The target is a cyclic nucleotide-binding domain-containing protein from Gammaproteobacteria.

Target sequence: MLTDEQLKKYGFFKPLTDERAAAIVALAKTINLPADTEVLREGQQADNLYLVLEGRLSLAMYVPGRAPEKSIVSTISRGELLGWSALLPGRMWQATARTLKPPRLLAIDGTKLRELCDRDHEIGYAVMKHVLTVVGQRLAESRLQLLDMFAHPDG

Starting minibinder sequence: MRRRRRSSDNRRRIVQQFRRNLELLREIIEFLKLLAKSAGDDEADEVEELVFETKSLNDFVRALEFDYEYDGNDDDDDDDDDVFRFLFR

In silico complex, binder last:
Amino acid sequence: MLTDEQLKKYGFFKPLTDERAAAIVALAKTINLPADTEVLREGQQADNLYLVLEGRLSLAMYVPGRAPEKSIVSTISRGELLGWSALLPGRMWQATARTLKPPRLLAIDGTKLRELCDRDHEIGYAVMKHVLTVVGQRLAESRLQLLDMFAHPDG
Amino acid sequence: MRRRRRSSDNRRRIVQQFRRNLELLREIIEFLKLLAKSAGDDEADEVEELVFETKSLNDFVRALEFDYEYDGNDDDDDDDDDVFRFLFR
């Protein structure tokens, strides 16, 4: 489906050789989903890492007594990654992801990708550095949400 | 009263998610450190930069853990405001 040239347009694949990108793609499936569909549910076992090829999703944390859209912490668009907990054994999803615009996702088996990262350290370094950047961005966004909550305590 | 309890529950929930994500971040950094030891000086420099970039997030969590664990849920807790000012001045 995706050519080597198309893969290189995604930041996740950009630092990898074509051969190494192909090794990761061999662990993956392309998924098309309709809008308003849960891809990840907070607290469930993390199985897949996802790269958004097209479309848009929301990330939300469950907040008792609030509507799900009021709990949204971020949106995820083309080229962005979600589900990184799948790369660490025994981890659960940290947030709920729901489709907004019907997406096309590359779903990568988390266990097999972690095993590949352990075997091929060029892949391991590139993948984990990319994941670190994404996790760091999400943490920074979460900090801004906490700041907003302190600034607007009524609500 | 209901607004205060809801705000405290929101804060607790978000802090717990932040803590879990930070634990994941720390594990990823440890993995990268191990790979950098066997790789080259460029990779070691990159890991050091990534650790530096996360320092403010680590300090933020330490401040939240101090306030959250000892004060618990407190509807009239002015200490939350003080931690907020300390972290984000």
């Amino acid at each position: 489906m995706l050519t080597d040239e198309q893969l290189k347009k995604y930041g996740f694949f950009k630092p990898l050789t074509d051969e190494r990108a192909a090794a990761i793609v061999a662990l993956a499936k392309t998924i098309n989903l309709p809008a308003d569909t849960e891809v990840l549910r907070e607290g469930q076992q993390a199985d897949n890492l996802y790269l958004v090829l097209e479309g848009r999703l929301s990330l939300a944390m469950y907040v008792p007594g609030r509507a799900p859209e009021k709990s949204i912490v971020s949106t995820i668009s083309r080229g962005e990654l979600l589900g990184w907990s799948a790369l660490l054994p025994g981890r659960m999803w940290q947030a709920t992801a729901r489709t907004l615009k019907p997406p096309r996702l590359l779903a990568i088996d988390g266990t097999k990708l972690r095993e590949l990262c352990d075997r091929d350290h060029e892949i391991g370094y590139a993948v984990m550095k990319h994941v670190l950047t994404v996790v760091g961005q999400r943490l920074a966004e979460s900090r801004l949400q906490l700041l907003d909550m302190f600034a607007h305590p009524d609500g | 009263m209901r607004r205060r309890r809801r705000s405290s529950d929101n804060r607790r929930r978000i802090v717990q998610q932040f803590r879990r994500n930070l634990e994941l971040l720390r594990e990823i950094i440890e993995f990268l450190k191990l790979l950098a030891k066997s790789a080259g000086d460029d990779e070691a420099d990159e890991v050091e930069e990534l650790v530096f970039e996360t320092k403010s997030l680590n300090d933020f969590v330490r401040a939240l853990e101090f306030d959250y664990e000892y004060d618990g849920n407190d509807d009239d807790d002015d200490d939350d405001d003080d931690v907020f000012r300390f972290l984000f001045r």

All structures and outcomes here are computed, not measured.

The binder's I14, in its first helix, rests against target L146 and M149. Is the replacement I14L predicted to let it engage the target more strongly?

Result: No, about as strongly, the prediction says. Leucine, equally large and nonpolar, keeps both contacts. The starting design remains the parent sequence.

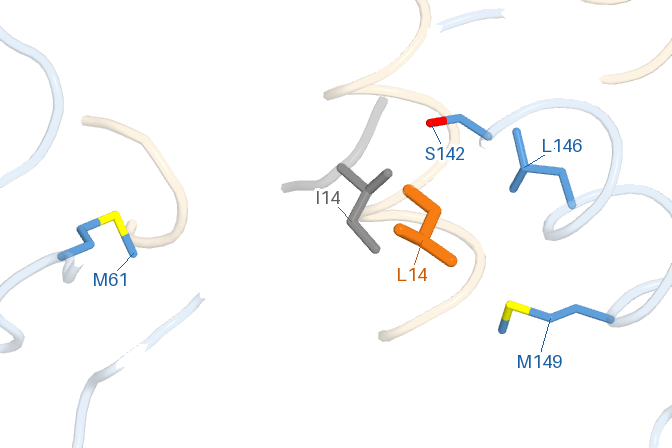
I14L near target L146 and M149, with the old side chain gray, the new one orange and target residues blue. Only one of the repeated predictions is pictured each time, with dashes for its possible hydrogen bonds; the text goes by what most predictions agree on, which may be fewer bonds.

In the binder's second helix, F60 lies against target R143 and L146. How is the F60E variant expected to bind compared with the parent sequence?

Result: It is predicted to bind more weakly, with no reliable placement on the target. A charged carboxylate probably cannot replace a ring covering leucine, even with arginine nearby.

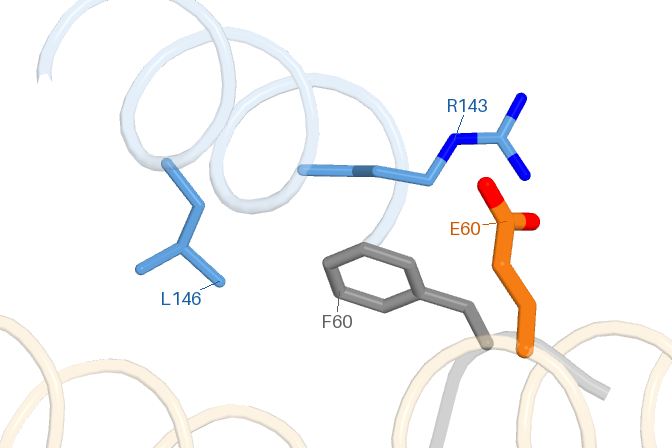
F60E overlaid on the earlier pose, beside target R143 and L146.

The binder's F18, in the first helix, touches target L139, S142 and R143. Would F18Y be expected to raise or lower binding?

Result: Raise it greatly, most likely, and this variant becomes the parent sequence. Tyrosine keeps L139 and R143, while binder I28 gains target V131 and F60 gains L147. The hydroxyl may suit a partly polar site, but the contacts do not explain so large a predicted gain.

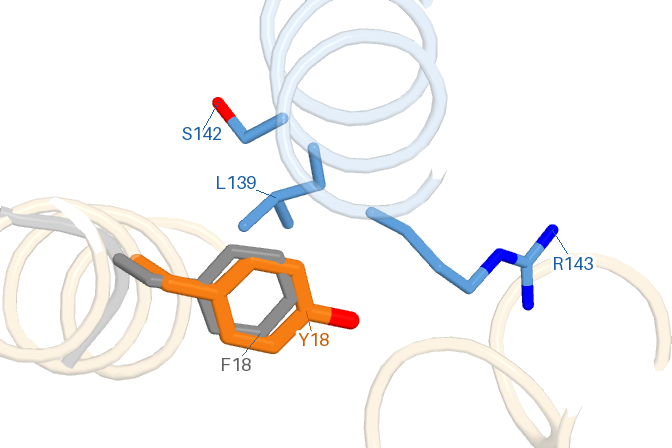
F18Y with target L139, S142 and R143.

Binder L25 touches target L132, V135 and L139; I28 touches M128, V131 and L132; F60 touches R143, L146 and L147. Would you keep L25V+I28F+F60T or drop it?

Result: Drop it; predicted binding suffers badly, and no dependable pose emerges. Two side chains shrink and one grows, plausibly spoiling a close nonpolar fit.

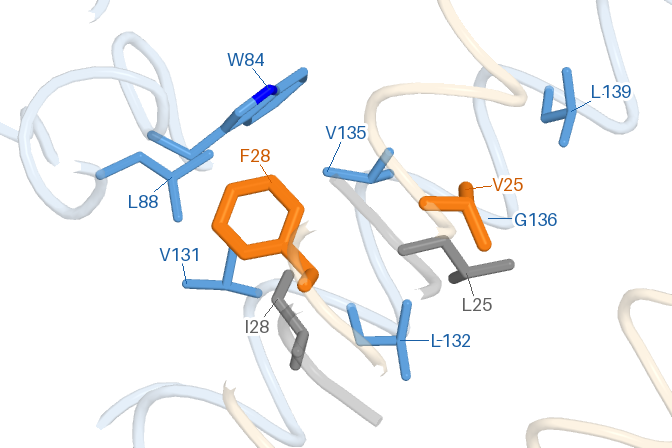
L25V and I28F near target V131, L132, V135 and L139.

Binder L22, midway along the first helix, contacts target L139. Will L22P strengthen the modelled engagement?

Result: No, computed binding is far weaker, with no settled pose. Proline lacks the backbone NH that helical hydrogen bonding needs, so it probably distorts the main binding helix.

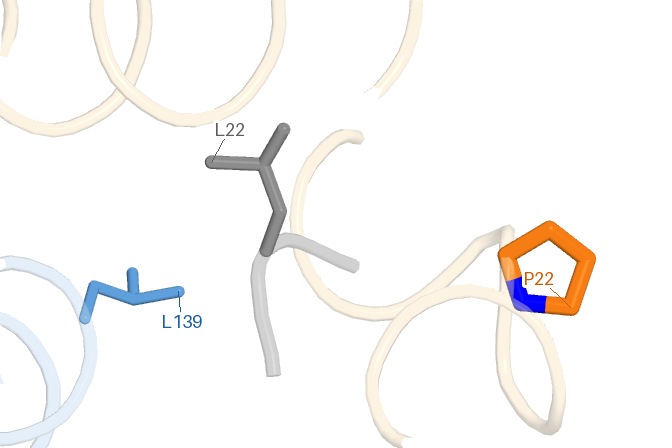
L22P overlaid on the earlier pose, beside target L139.

Binder F31 covers target R114, C117, G124 and M128; S56 hydrogen-bonds to R143; L57 meets G136, L139 and A140. How does F31Q+S56E+L57W compare with the parent sequence?

Result: It is modelled as binding much more weakly. Q31 retains only M128, E56 makes no lasting contact, and W57 trades G136 for R143. Losing the ring and the hydrogen bond could both matter.

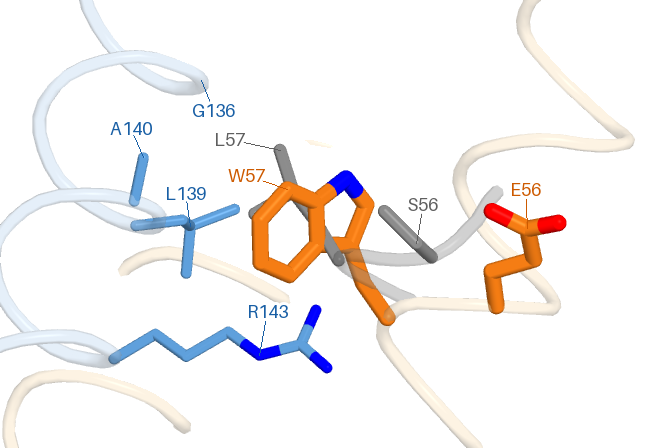
S56E and L57W near target G136, L139, A140 and R143.

Binder E43, in the second helix, leans on target Y125. Is E43Y predicted to raise or lower binding?

Result: Lower it sharply, by prediction. The variant cannot be placed with confidence, and the old contact offers no clear explanation.

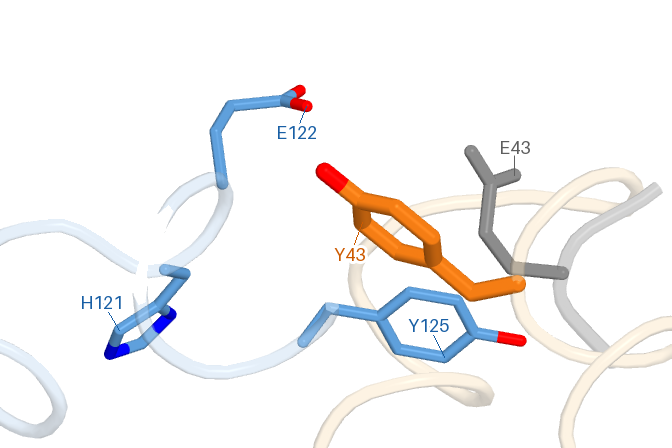
E43Y overlaid on the earlier pose, near target H121, E122 and Y125.

Binder I14 now touches target Q145, L146 and M149, F31 covers the patch around M128, and F60 spans R143, L146 and L147. Would you keep I14V+F31I+F60G?

Result: Drop it; expected binding falls steeply. V14 loses Q145, I31 holds only M128, and G60 has no steady partner. Together, the smaller residues probably leave too much nonpolar surface uncovered.

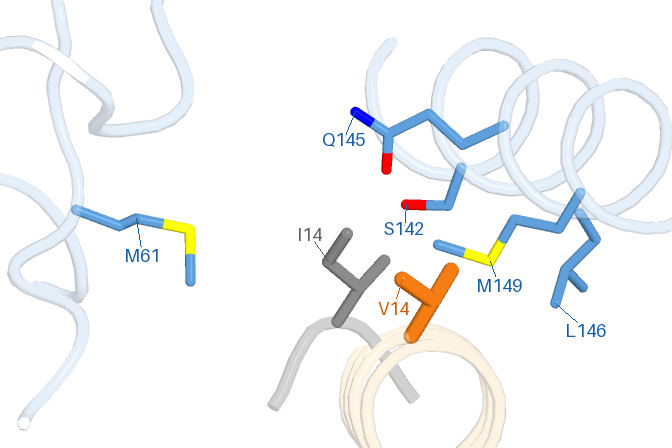
I14V near target Q145, L146 and M149.

Binder N10 grazes target M149, L35 lies on H121, G124 and Y125, and E43 touches Y125. Will N10I+L35I+E43Y make the computed engagement stronger?

Result: Yes, it is predicted to be stronger, and this becomes the parent sequence. I10 settles against M149, I35 keeps leucine's partners, and Y43 retains Y125 while hydrogen-bonding to target E122. Binder R6 also bonds to the backbone of target G65. Since E43Y alone fared badly, its effect apparently depends on its companions, and no single replacement earns the credit.

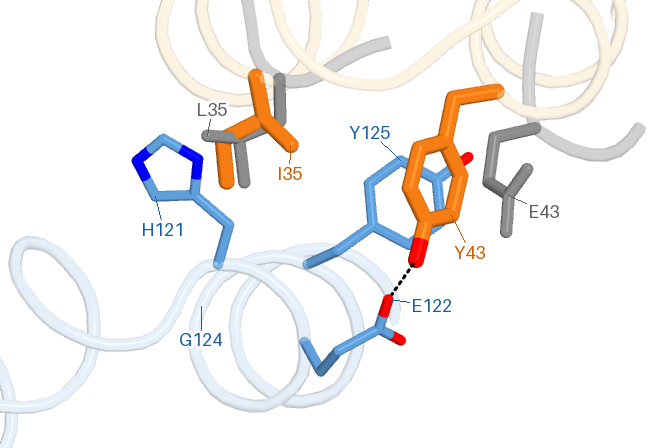
L35I and E43Y with target H121, E122, G124 and Y125.

Binder R13 forms a salt bridge with target E42, touches M61 and hydrogen-bonds to the Y62 backbone. Q17 also touches M61, while D71 has no stable partner. How is R13S+Q17I+D71F expected to bind by comparison?

Result: More weakly, according to the prediction. S13 bonds to the backbone of target P64, I17 touches M61 and V63, and F71 stays uninvolved. The new loop contacts may not make up for arginine's charge and reach.

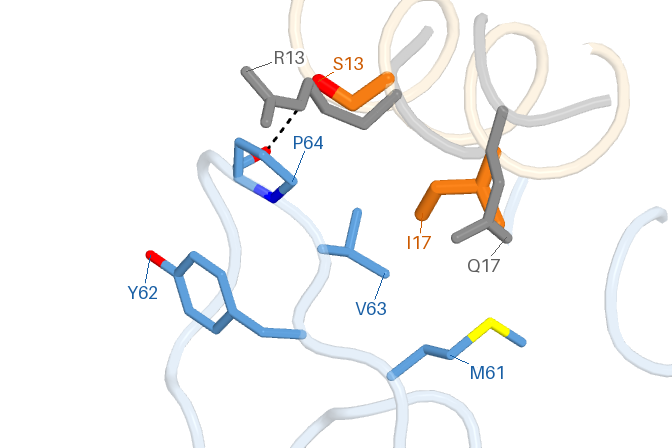
R13S and Q17I near target M61, Y62, V63 and P64, with the old binder overlaid on the new pose.

Binder D9, early in the first helix, only brushes target V63. Would D9M be expected to raise or lower binding?

Result: Neither; predicted binding is about unchanged, so the parent sequence stays. Methionine merely skims target P64, suggesting a peripheral position.

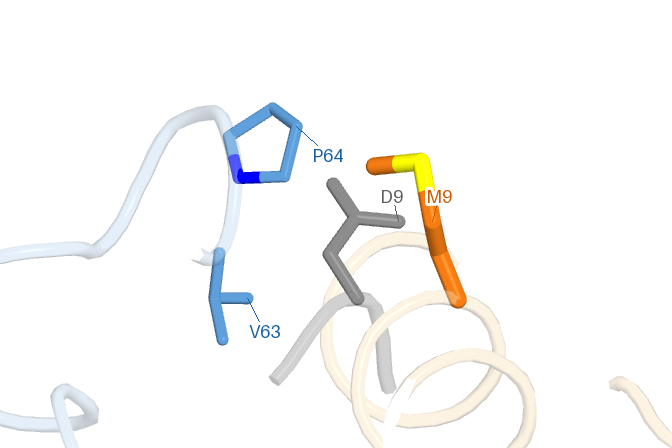
D9M near target V63 and P64.

Binder L32 sits against target Y125 and M128, E46 hydrogen-bonds to Y125 and forms a salt bridge with K129, and D71 makes no lasting contact. Would you keep L32P+E46V+D71E?

Result: Drop it; modelled binding is much poorer, without a trustworthy pose. Proline may disrupt the helix, and valine can make neither of glutamate's polar bonds.

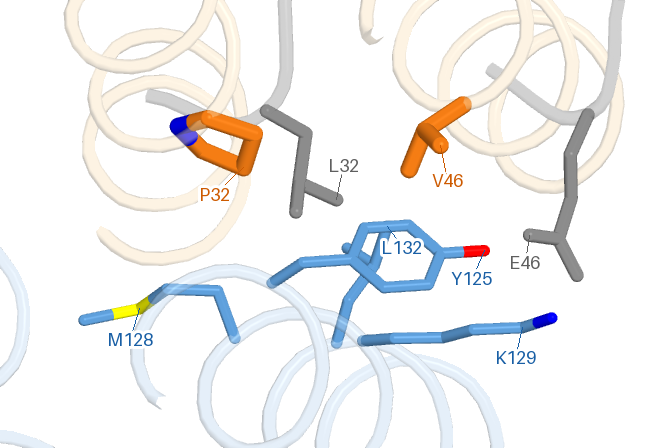
L32P and E46V near target Y125, M128 and K129.

Binder L25 reaches target L132, V135 and L139. Is L25V on its own expected to give stronger engagement?

Result: No, predicted binding weakens. Valine keeps L132 and V135 but loses L139, probably because it is one carbon shorter. This may account for part of the larger loss with L25V+I28F+F60T.

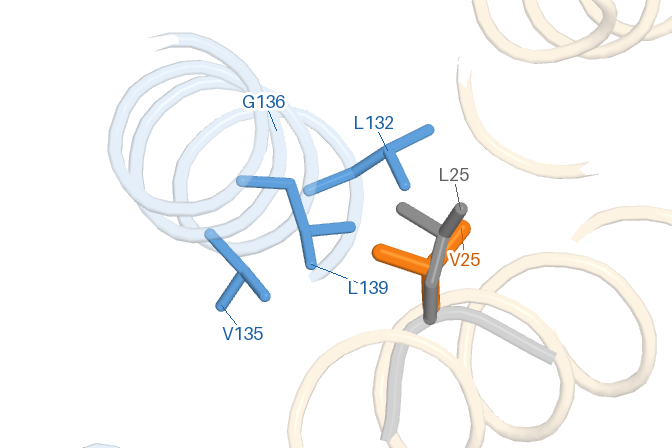
L25V with target L132, V135 and L139.

Binder S7 and D9 lightly touch target P153 and V63, respectively, and R20 rests on Q94. How does S7V+D9E+R20E compare with the parent sequence?

Result: It is expected to bind more weakly. V7 makes only glancing contacts, E9 has no steady ones, and E20 keeps Q94. Binder R6 loses its bond to target G65, but the neutral D9M lost that too, so the cause remains unclear.

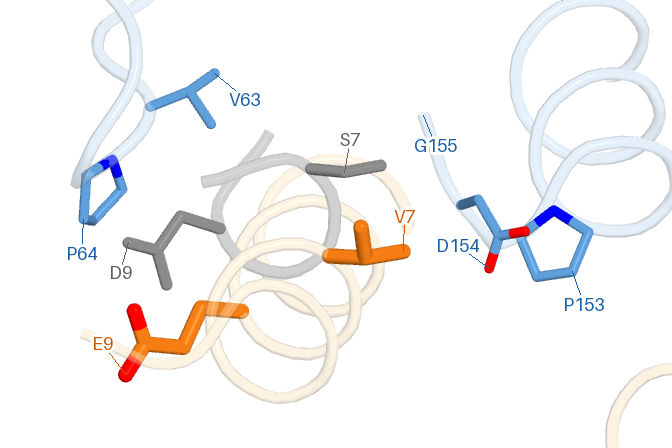
S7V and D9E near target V63, P64 and P153.

Binder L32 fits against target Y125 and M128. Would L32Y be expected to raise or lower binding?

Result: Lower it greatly, the prediction says, and no convincing pose is found. A bulky ring with a polar tip probably does not fit where leucine does.

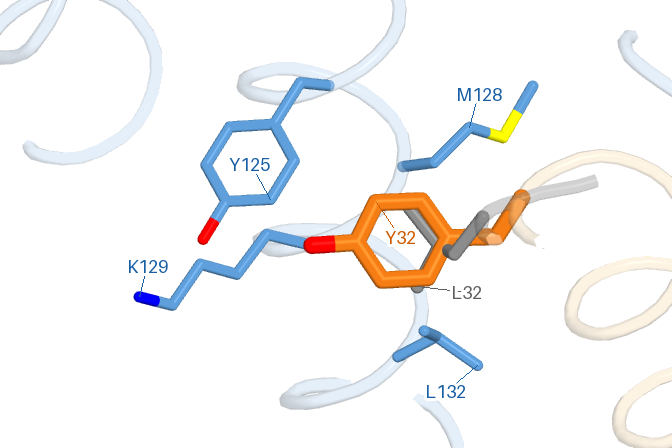
L32Y near target Y125 and M128.

Binder I14 currently touches target S142, L146 and M149, I29 touches L132, and S56 hydrogen-bonds to R143. Would you keep I14D+I29V+S56L?

Result: Drop it; computed binding deteriorates severely, leaving the placement uncertain. A charge against nonpolar residues, a shorter side chain and a missing hydroxyl could each contribute.

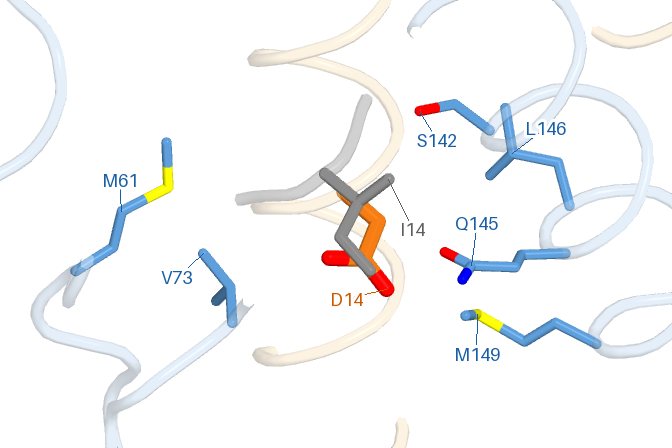
I14D near target S142, L146 and M149.

Binder I28 contacts target L88, M128, V131 and L132; F31 contacts R114, C117, G124 and M128; L57 contacts G136, L139 and A140. Is I28L+F31Y+L57I predicted to engage more strongly?

Result: No, less strongly, in the prediction. L28 keeps its partners and Y31 adds hydrogen bonds to target D118 and the C117 backbone, but I57 barely reaches L139. The lost packing may outweigh the new bonds, though this trial cannot separate the effects.

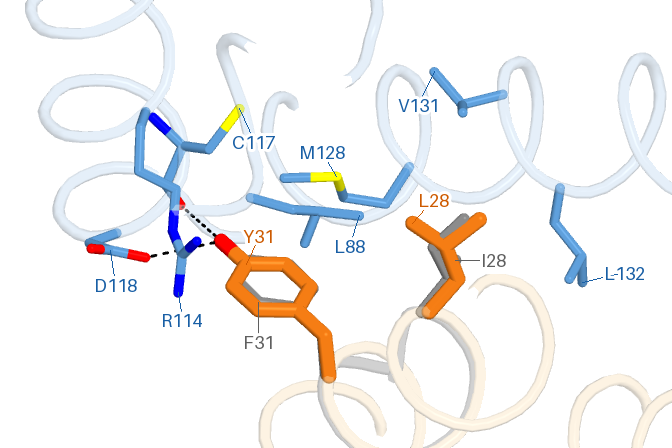
I28L and F31Y near target C117, D118, M128 and L132.

Binder L24, in the first helix, lies against target L88 and R91. How is L24I expected to bind compared with the parent sequence?

Result: About as well, by prediction, so it is not carried forward. Isoleucine keeps L88 and exchanges R91 for W84, apparently an even trade.

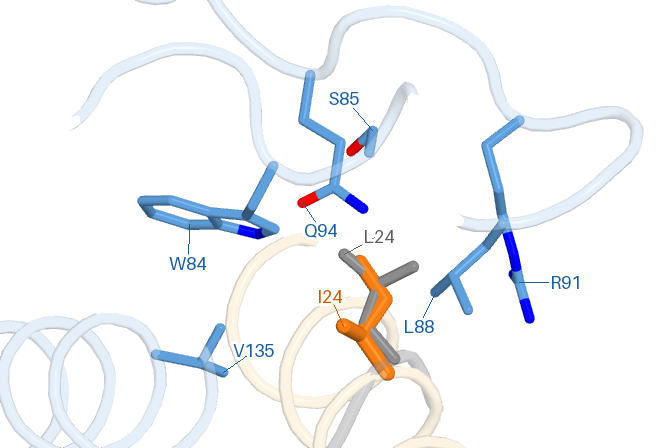
L24I with target W84, L88 and R91.

The best design overall carries N10I+F18Y+L35I+E43Y and is predicted to bind far better than the start, with a confidently modelled interface.

Final sequence: MRRRRRSSDIRRRIVQQYRRNLELLREIIEFLKLIAKSAGDDYADEVEELVFETKSLNDFVRALEFDYEYDGNDDDDDDDDDVFRFLFR

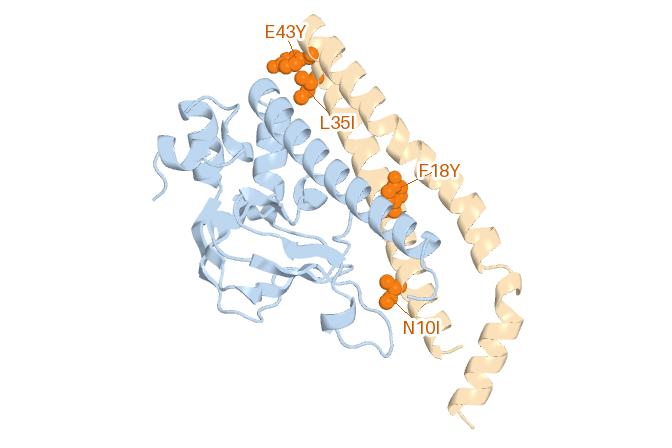
The final complex, with the target pale blue, the binder pale orange and side chains that differ from the start as orange spheres.

What does this target want? The predictions favor a binder that covers its largely nonpolar helical surface from Y125 to F150 with closely fitting side chains. On the binder, that means tyrosine at 18 and leucine at 25 and 32, with phenylalanine retained at 60. Trials with several replacements also suggest keeping I28, F31 and L57. Positions 14 and 24 accept either leucine or isoleucine, while I10, I35 and Y43 are supported only as a set.

Around this core, the favored design pairs binder R13 with target E42, E23 and E27 with R91, E46 with K129, and S56 with R143, though none of these pairs is tested alone. The predictions argue against proline in the first helix, acidic residues at nonpolar contacts, shrinking the core side chains and placing tyrosine at 32.